# Mutating a minibinder against OLC1v1026614C1

The target was OLC1v1026614C1 from Oldenlandia corymbosa var. corymbosa.

Target sequence: MSAQLKKISSSVEVKADGNVFHEIGRDGLYRLPTICPRYVEGVVLHEGEWGKVGYVIIVTYNLDGRKIVMKNKVEAIDDAKRSSRYRAMDGELLAMYKTFAITYQVDTDGEGGKSLVTWTIEYEKINESIPDPNAMMELCINATRNFESYQLNMN

Starting binder: SYAGLSPAERRAAGLAEFRKLYAQLERVPVNRANPEFYIRSLRRVFRVYGYSDAEIDEFERIVTAE

This is the structural model for those sequences.
């Protein structure tokens, strides 16, 4: 029986510059092991160039204390919406999900003082026993709070 | 992944992948500007794949000699 495409979303408000968040998510992902080392332990470039649509990275996540590696394609970048989409191409999560994509979108107040970061995960489970990817959503939310702390402490 | 590979096949696959990722260090300006940062990430990836520090050291020695 075919799995149905599913989606979960969650938002977090941060006292941080949403344009800087987008710069990191667009072409600064290699900075994540410094910004949120508890959740992202390594990011390397597999193919393409940072920030050019279609580039591919290999990312090490610390997902609920378990370390996994994913190969992700940055398949869409929308600067007007401050949004990027990361599609899983290979790695441990694809043992549970036929398809798996993470999107952020950042809404800013225009002054760099406050931002609303919305994460969406779109996925198809291999079978009905596979849980929704709440652990990865929590990782995204917590990494966003780490970005806030990092930016606030740059003085 | 590497399930079912002999030790020699696993080493060859790891070295090939390490070589490909290491090449991005010199080809990409931002990686080149922060080489220690990039190498740490690359080594972490291989640790999670299950290679030992000794194996990763060997891969790095081989590719830097090329």
């Amino acid at each position: 029986m075919s799995a149905q495409l599913k989606k979960i979303s969650s938002s977090v408000e941060v006292k941080a510059d949403g344009n800087v968040f987008h710069e990191i998510g667009r072409d600064g992902l290699y900075r994540l092991p410094t910004i949120c080392p508890r959740y992202v332990e390594g990011v390397v470039l597999h193919e393409g160039e940072w920030g050019k649509v279609g580039y591919v990275i290999i990312v090490t996540y610390n997902l609920d204390g378990r370390k996994i590696v994913m190969k992700n394609k940055v398949e869409a970048i929308d600067d007007a919406k401050r949004s990027s989409r990361y599609r899983a191409m290979d790695g441990e999560l694809l043992a549970m999900y036929k398809t798996f994509a993470i999107t952020y979108q950042v809404d800013t107040d225009g002054e760099g003082g406050k931002s609303l970061v919305t994460w969406t995960i779109e996925y198809e489970k291999i079978n009905e026993s596979i849980p929704d990817p709440n652990a990865m959503m929590e990782l995204c939310i917590n990494a966003t709070r780490n970005f806030e702390s990092y930016q606030l402490n740059m003085n | 992944s590497y399930a079912g590979l002999s030790p020699a096949e696993r080493r060859a696959a790891g070295l090939a992948e390490f070589r490909k990722l290491y090449a991005q260090l010199e080809r990409v300006p931002v990686n080149r500007a922060n080489p220690e940062f990039y190498i740490r990430s690359l080594r972490r990836v291989f640790r999670v794949y299950g290679y030992s520090d000794a194996e990763i050291d060997e891969f790095e020695r081989i590719v830097t000699a090329e």

All structures and effects on binding described here were predicted by computer, not measured in a laboratory.

## Round 1: p.Lys20Gln/p.Val28Met/p.Leu42Ala

In the starting binder, Lys20 lay against target His46, the loop residue Val28 rested on target Leu45, and Leu42 grazed target Val44. The triple mutant ranked far lower. It had no reliable binding pose, and no single mutation could be blamed.

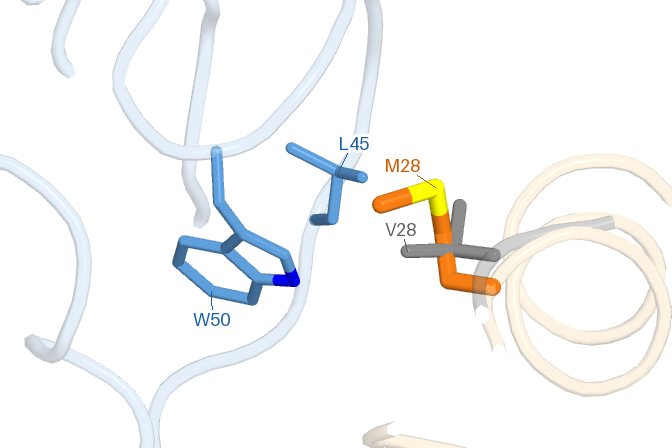
The p.Val28Met site near target Leu45 and Trp50, with the old side chain gray, the new one orange and target residues blue. In every panel, a dashed line is a polar contact in that particular model; some don't hold up in repeat predictions, and the text doesn't count them.

## Round 2: p.Gln24Asn

Gln24, in the binder's first helix, packed against target Leu45. Shortening it was expected to hurt. Asn24 hydrogen-bonded to the Leu45 backbone instead, while binder Val48 lost target Thr60. The new bond apparently did not repay the lost packing.

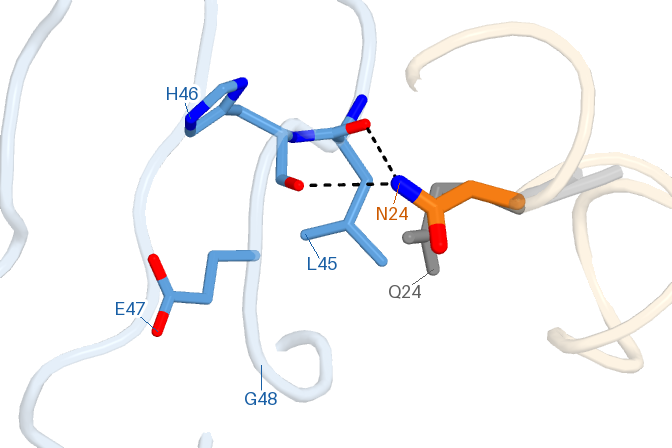
The p.Gln24Asn site beside target Leu45, His46, Glu47 and Gly48.

## Round 3: p.Gln24Thr/p.Val28Ile/p.Phe37Trp

Binder Gln24 and Val28 both touched target Leu45, and Phe37, in the third helix, met target Tyr30. This combination ranked well below the incumbent, still the starting design. Its placement was too uncertain to reveal a cause.

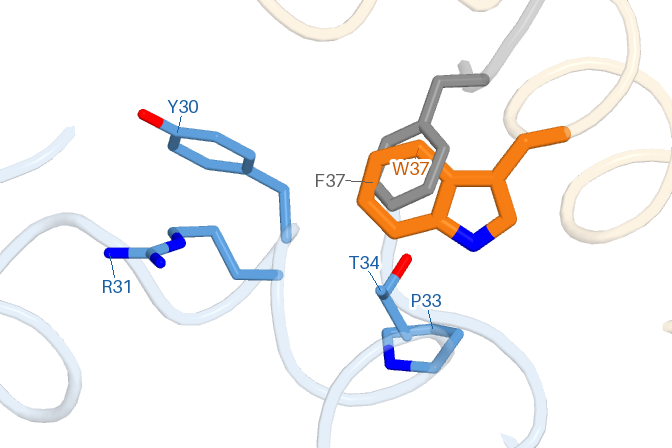
The p.Phe37Trp site with target Tyr30, Arg31, Pro33 and Thr34.

## Round 4: p.Tyr38Ile

Binder Tyr38 packed against target Val44 and hydrogen-bonded to the backbone of target Leu45. Isoleucine was expected to hurt badly, and no dependable pose emerged. Lacking both ring and hydroxyl, it probably could not replace tyrosine's double hold on this strand.

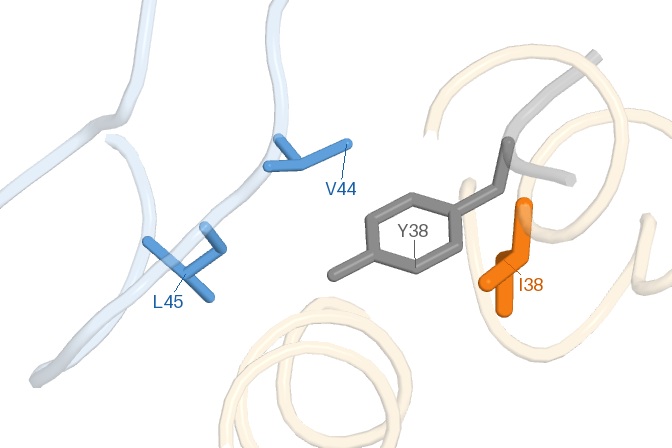
The p.Tyr38Ile variant laid onto the incumbent's pose, near target Val44 and Leu45.

## Round 5: p.Ser41Leu

Ser41, in the binder's third helix, sat against target Gly42. With leucine there, the design ranked much lower and could not be placed with confidence. Glycine lets a neighboring helix approach closely, so a bulky side chain may have forced the surfaces apart.

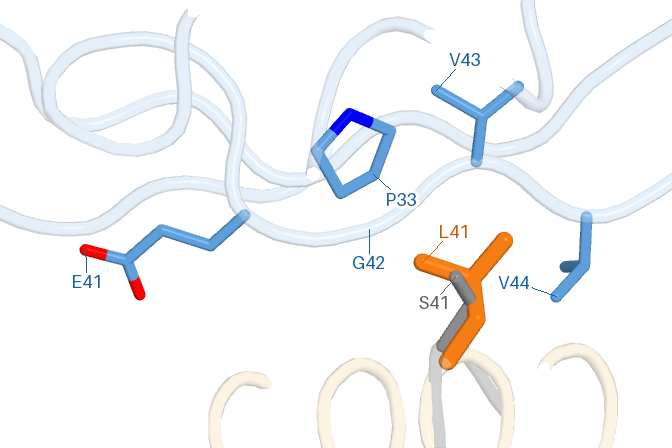
The p.Ser41Leu variant overlaid on the incumbent's pose, with target Pro33 and Glu41 through Val44.

## Round 6: p.Val30Ala

Val30, in the binder's second helix, touched target Tyr30 and Trp50. Trimming it was expected to hurt greatly. The pose became uncertain, perhaps because this design depended on valine's hydrophobic contact with the two rings.

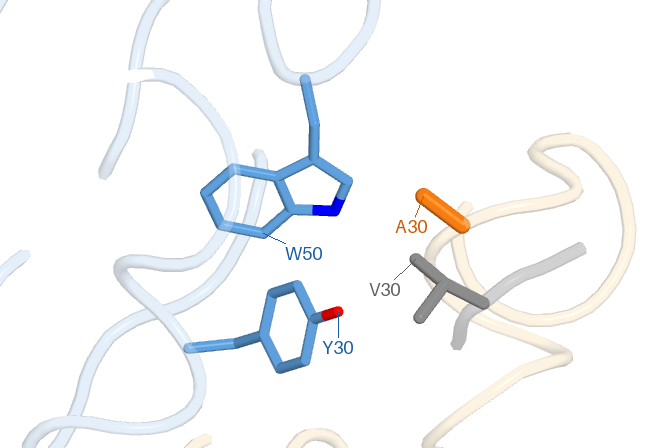
The p.Val30Ala site beside target Tyr30 and Trp50.

## Round 7: p.Val28Lys/p.Arg40Thr/p.Tyr49Gly

Binder Val28 covered target Leu45, Arg40 had no consistent partner, and Tyr49 leaned on target Val69. The mutant ranked far lower, with no trustworthy pose. Glycine removes a side chain and tends to loosen helices, but its effect was not isolated.

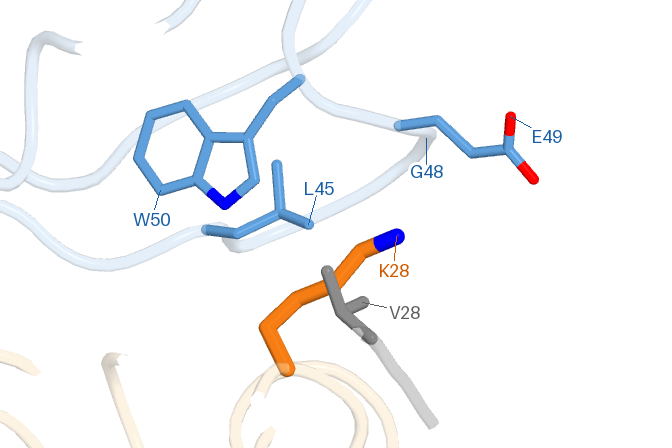
The p.Val28Lys site with target Leu45, Gly48, Glu49 and Trp50.

## Round 8: p.Arg44Glu

Arg44, in the binder's third helix, packed against target Glu41 and Lys67, forming a salt bridge with the first while sharing the second's positive charge. Reversing the charge ranked lower.

Glu44 paired with Lys67 and touched target Thr60, but now sat near the negative Glu41, apparently trading one repulsion for another. Binder Asn31, Phe37 and Val48 also lost contacts with target Trp50, Tyr30 and Thr60, respectively.

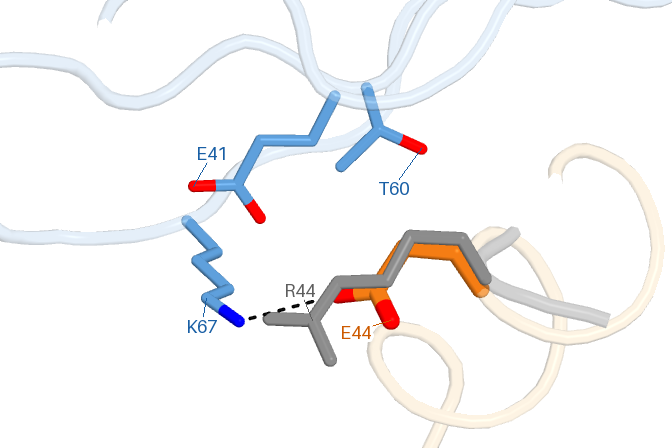
The p.Arg44Glu site among target Glu41, Thr60 and Lys67.

## Round 9: p.Lys20Ile/p.Val28Ile/p.Arg40Trp

Binder Lys20 contacted target His46 and Val28 contacted target Leu45, while Arg40 made no lasting contact. Together, the three hydrophobic replacements were expected to hurt severely. Without a credible pose, the cause remained unclear.

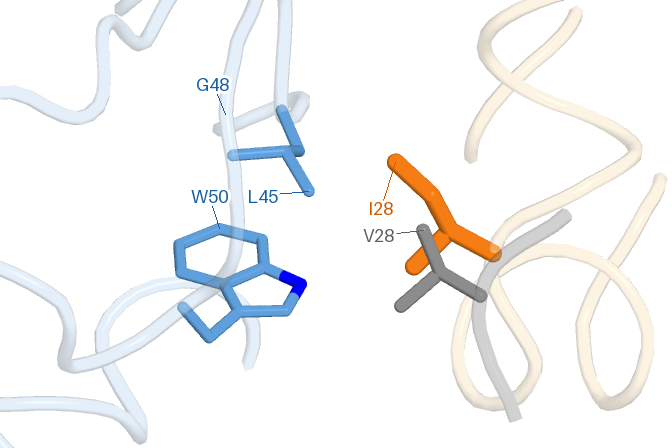
The p.Val28Ile site near target Leu45, Gly48 and Trp50.

## Round 10: p.Leu42Arg

Leu42, in the binder's third helix, only brushed target Val44. Arginine ranked far below it and gave no settled pose. So slight a contact hardly explained this; the long, charged side chain may have disturbed the binder's own packing.

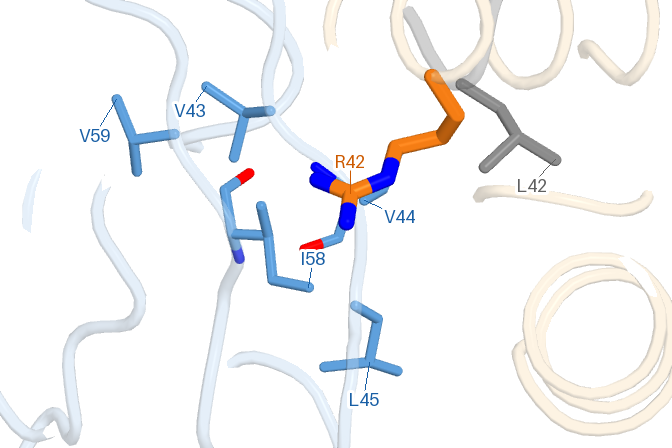
The p.Leu42Arg variant laid onto the incumbent's pose, with target Val43, Val44, Leu45, Ile58 and Val59.

## Round 11: p.Arg44Leu

Binder Arg44 lay between an attractive charge, target Glu41, and a repulsive one, target Lys67. The leucine variant ranked far higher and became the incumbent.

Leu44 packed against both residues and target Thr60. Glutamate and lysine have nonpolar stretches below their charged tips, and leucine probably used these while repelling neither. The gain came despite losing the salt bridge, binder Phe37's contact with target Tyr30, and binder Val48's with Thr60.

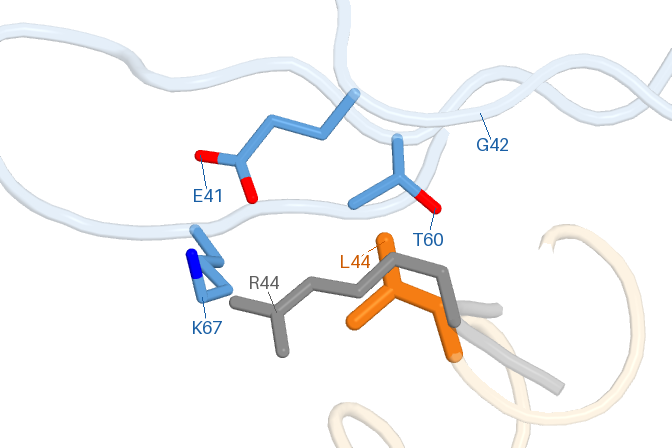
The p.Arg44Leu site with target Glu41, Gly42, Thr60 and Lys67.

## Round 12: p.Leu44Phe

The incumbent's Leu44 nestled among target Glu41, Thr60 and Lys67. Phenylalanine was expected to hurt substantially, and left the pose in doubt. Hydrophobicity alone seemed insufficient, since the rigid ring may have been too large.

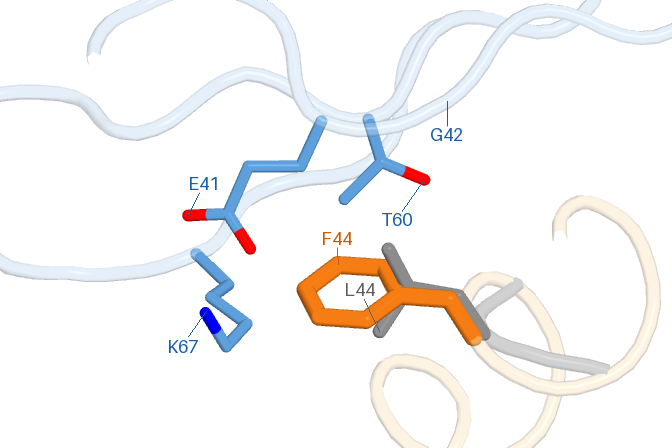
The p.Leu44Phe variant overlaid on the incumbent's pose, near target Glu41, Gly42, Thr60 and Lys67.

## Round 13: p.Gln24Asn

Binder Gln24 still rested on target Leu45 in the Leu44 design. Asparagine again ranked lower. It formed the same backbone hydrogen bond as before, and this time binder Val30 lost target Trp50. Both rounds suggested that glutamine's longer reach suited the site.

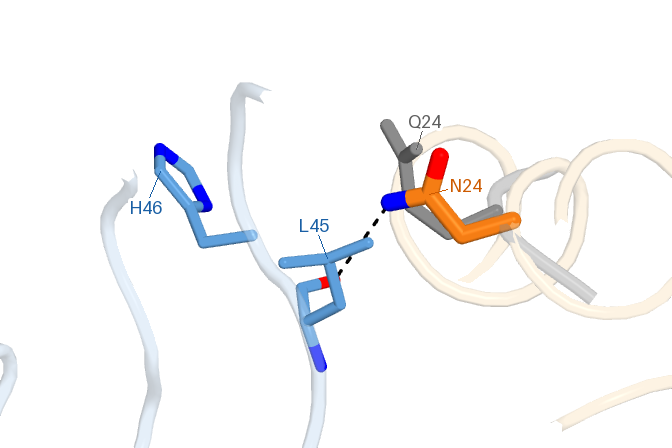
The p.Gln24Asn site beside target Leu45 and His46.

## Round 14: p.Val30Ala

The incumbent's Val30 spanned target Tyr30 and Trp50. Alanine was expected to hurt, though this time a pose survived. Ala30 kept Tyr30 but no longer reached Trp50, a loss that nothing appeared to offset.

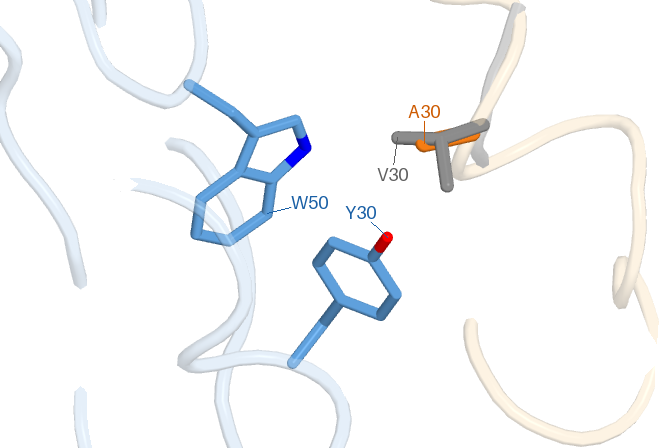
The p.Val30Ala site with target Tyr30 and Trp50.

## Round 15: p.Leu21Gln/p.Val30Ala/p.Ser41Ile

Leu21, in the binder's first helix, packed against target Val44, His46 and Ile58. Binder Val30 met target Tyr30 and Trp50, and Ser41 faced target Gly42. Changing all three ranked much lower, with no convincing pose. Polarity at position 21 and bulk at 41 could each have added to the cost of Ala30.

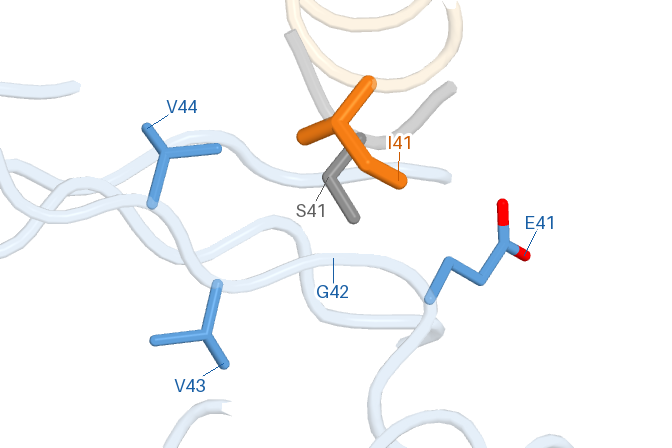
The p.Ser41Ile site facing target Glu41, Gly42, Val43 and Val44.

## Round 16: p.Lys20Tyr/p.Asn31Gly/p.Leu42Ala

Binder Lys20 lay on target His46, Asn31 hydrogen-bonded to target Trp50, and Leu42 skimmed target Val44. This set was expected to hurt heavily.

Tyr20 kept the His46 packing and added a bond to its backbone, while Ala42 still grazed Val44. Gly31 made no stable contact, and binder Val30 also lost Trp50. Releasing that tryptophan was a plausible cause, though the mutations were not separated.

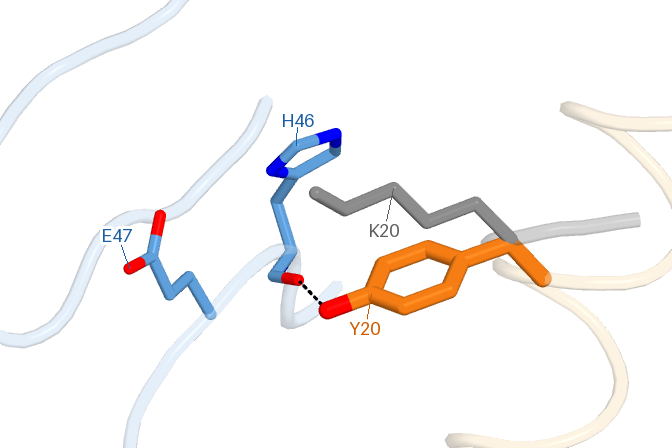
The p.Lys20Tyr site beside target His46 and Glu47.

## Round 17: p.Leu44Ile

Binder Leu44 touched target Glu41, Thr60 and Lys67. Its isomer ranked lower. Ile44 retained only Thr60, probably because branching nearer the backbone left it less able to reach the other two.

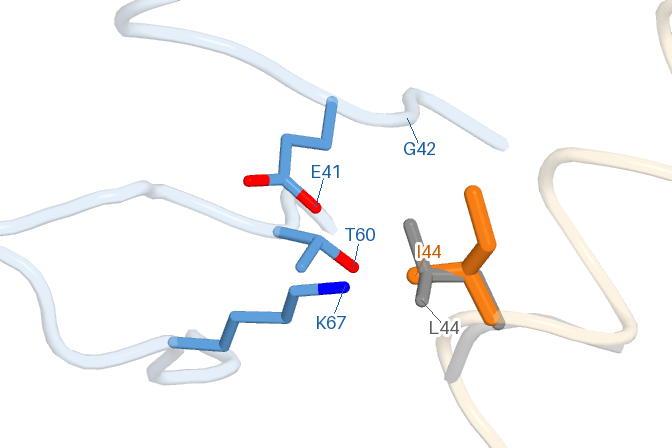
The p.Leu44Ile site with target Glu41, Gly42, Thr60 and Lys67.

## Round 18: p.Val28Asn/p.Val30Ala/p.Phe37Gln

Binder Val28 packed against target Leu45 and Val30 against target Tyr30 and Trp50, while Phe37 no longer had a regular partner. The combination ranked higher and replaced the incumbent.

Asn28 kept Leu45 and Ala30 kept Tyr30. Gln37 hydrogen-bonded to target Thr34 and the backbone of target Tyr30. Elsewhere, binder Asn31 gained packing on Trp50, and Ser41 bonded to the backbone of target Val43. Binder Arg27 lost a bond to the backbone of target Gly48, and Val48 lost target Ile68.

The new contacts may have offset the smaller Ala30, which had ranked lower alone, but no single mutation could be credited.

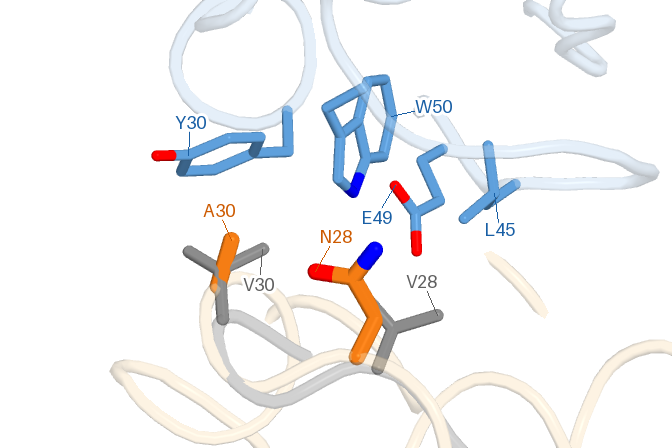
The p.Val28Asn and p.Val30Ala sites with target Tyr30, Leu45, Glu49 and Trp50.

## The final design

The best design carried p.Val28Asn/p.Val30Ala/p.Phe37Gln/p.Arg44Leu. It ranked far higher than the start, with a confidently predicted interface.

Final binder: SYAGLSPAERRAAGLAEFRKLYAQLERNPANRANPEQYIRSLRLVFRVYGYSDAEIDEFERIVTAE

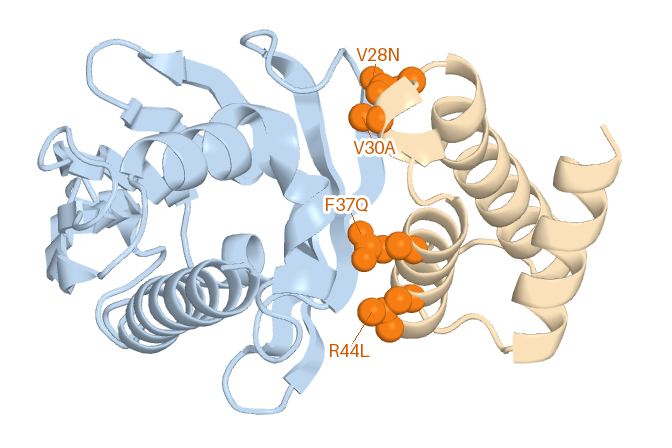
The whole final complex, with the target pale blue, the binder pale orange and side chains that differ from the start as orange spheres.

## What the target wanted from a binder

The predictions favored close packing along the target strand from Glu41 to His46. On the binder, that meant leucine at 44, small Ser41 opposite target Gly42, Tyr38 for both packing and a backbone bond, and glutamine rather than asparagine at 24. Binder Lys20, Leu21, Val45, Val48 and Tyr49 covered target His46, Ile58 and Val69, though none was tested alone.

Near target Tyr30, Thr34 and Trp50, the predictions favored keeping binder Asn31 on the tryptophan and adopting Asn28, Ala30 and Gln37 as a set.

They disfavored charged, aromatic or beta-branched alternatives to binder Leu44, bulk at 41, arginine at 42, loss of Tyr38, and trimming Val30 on its own.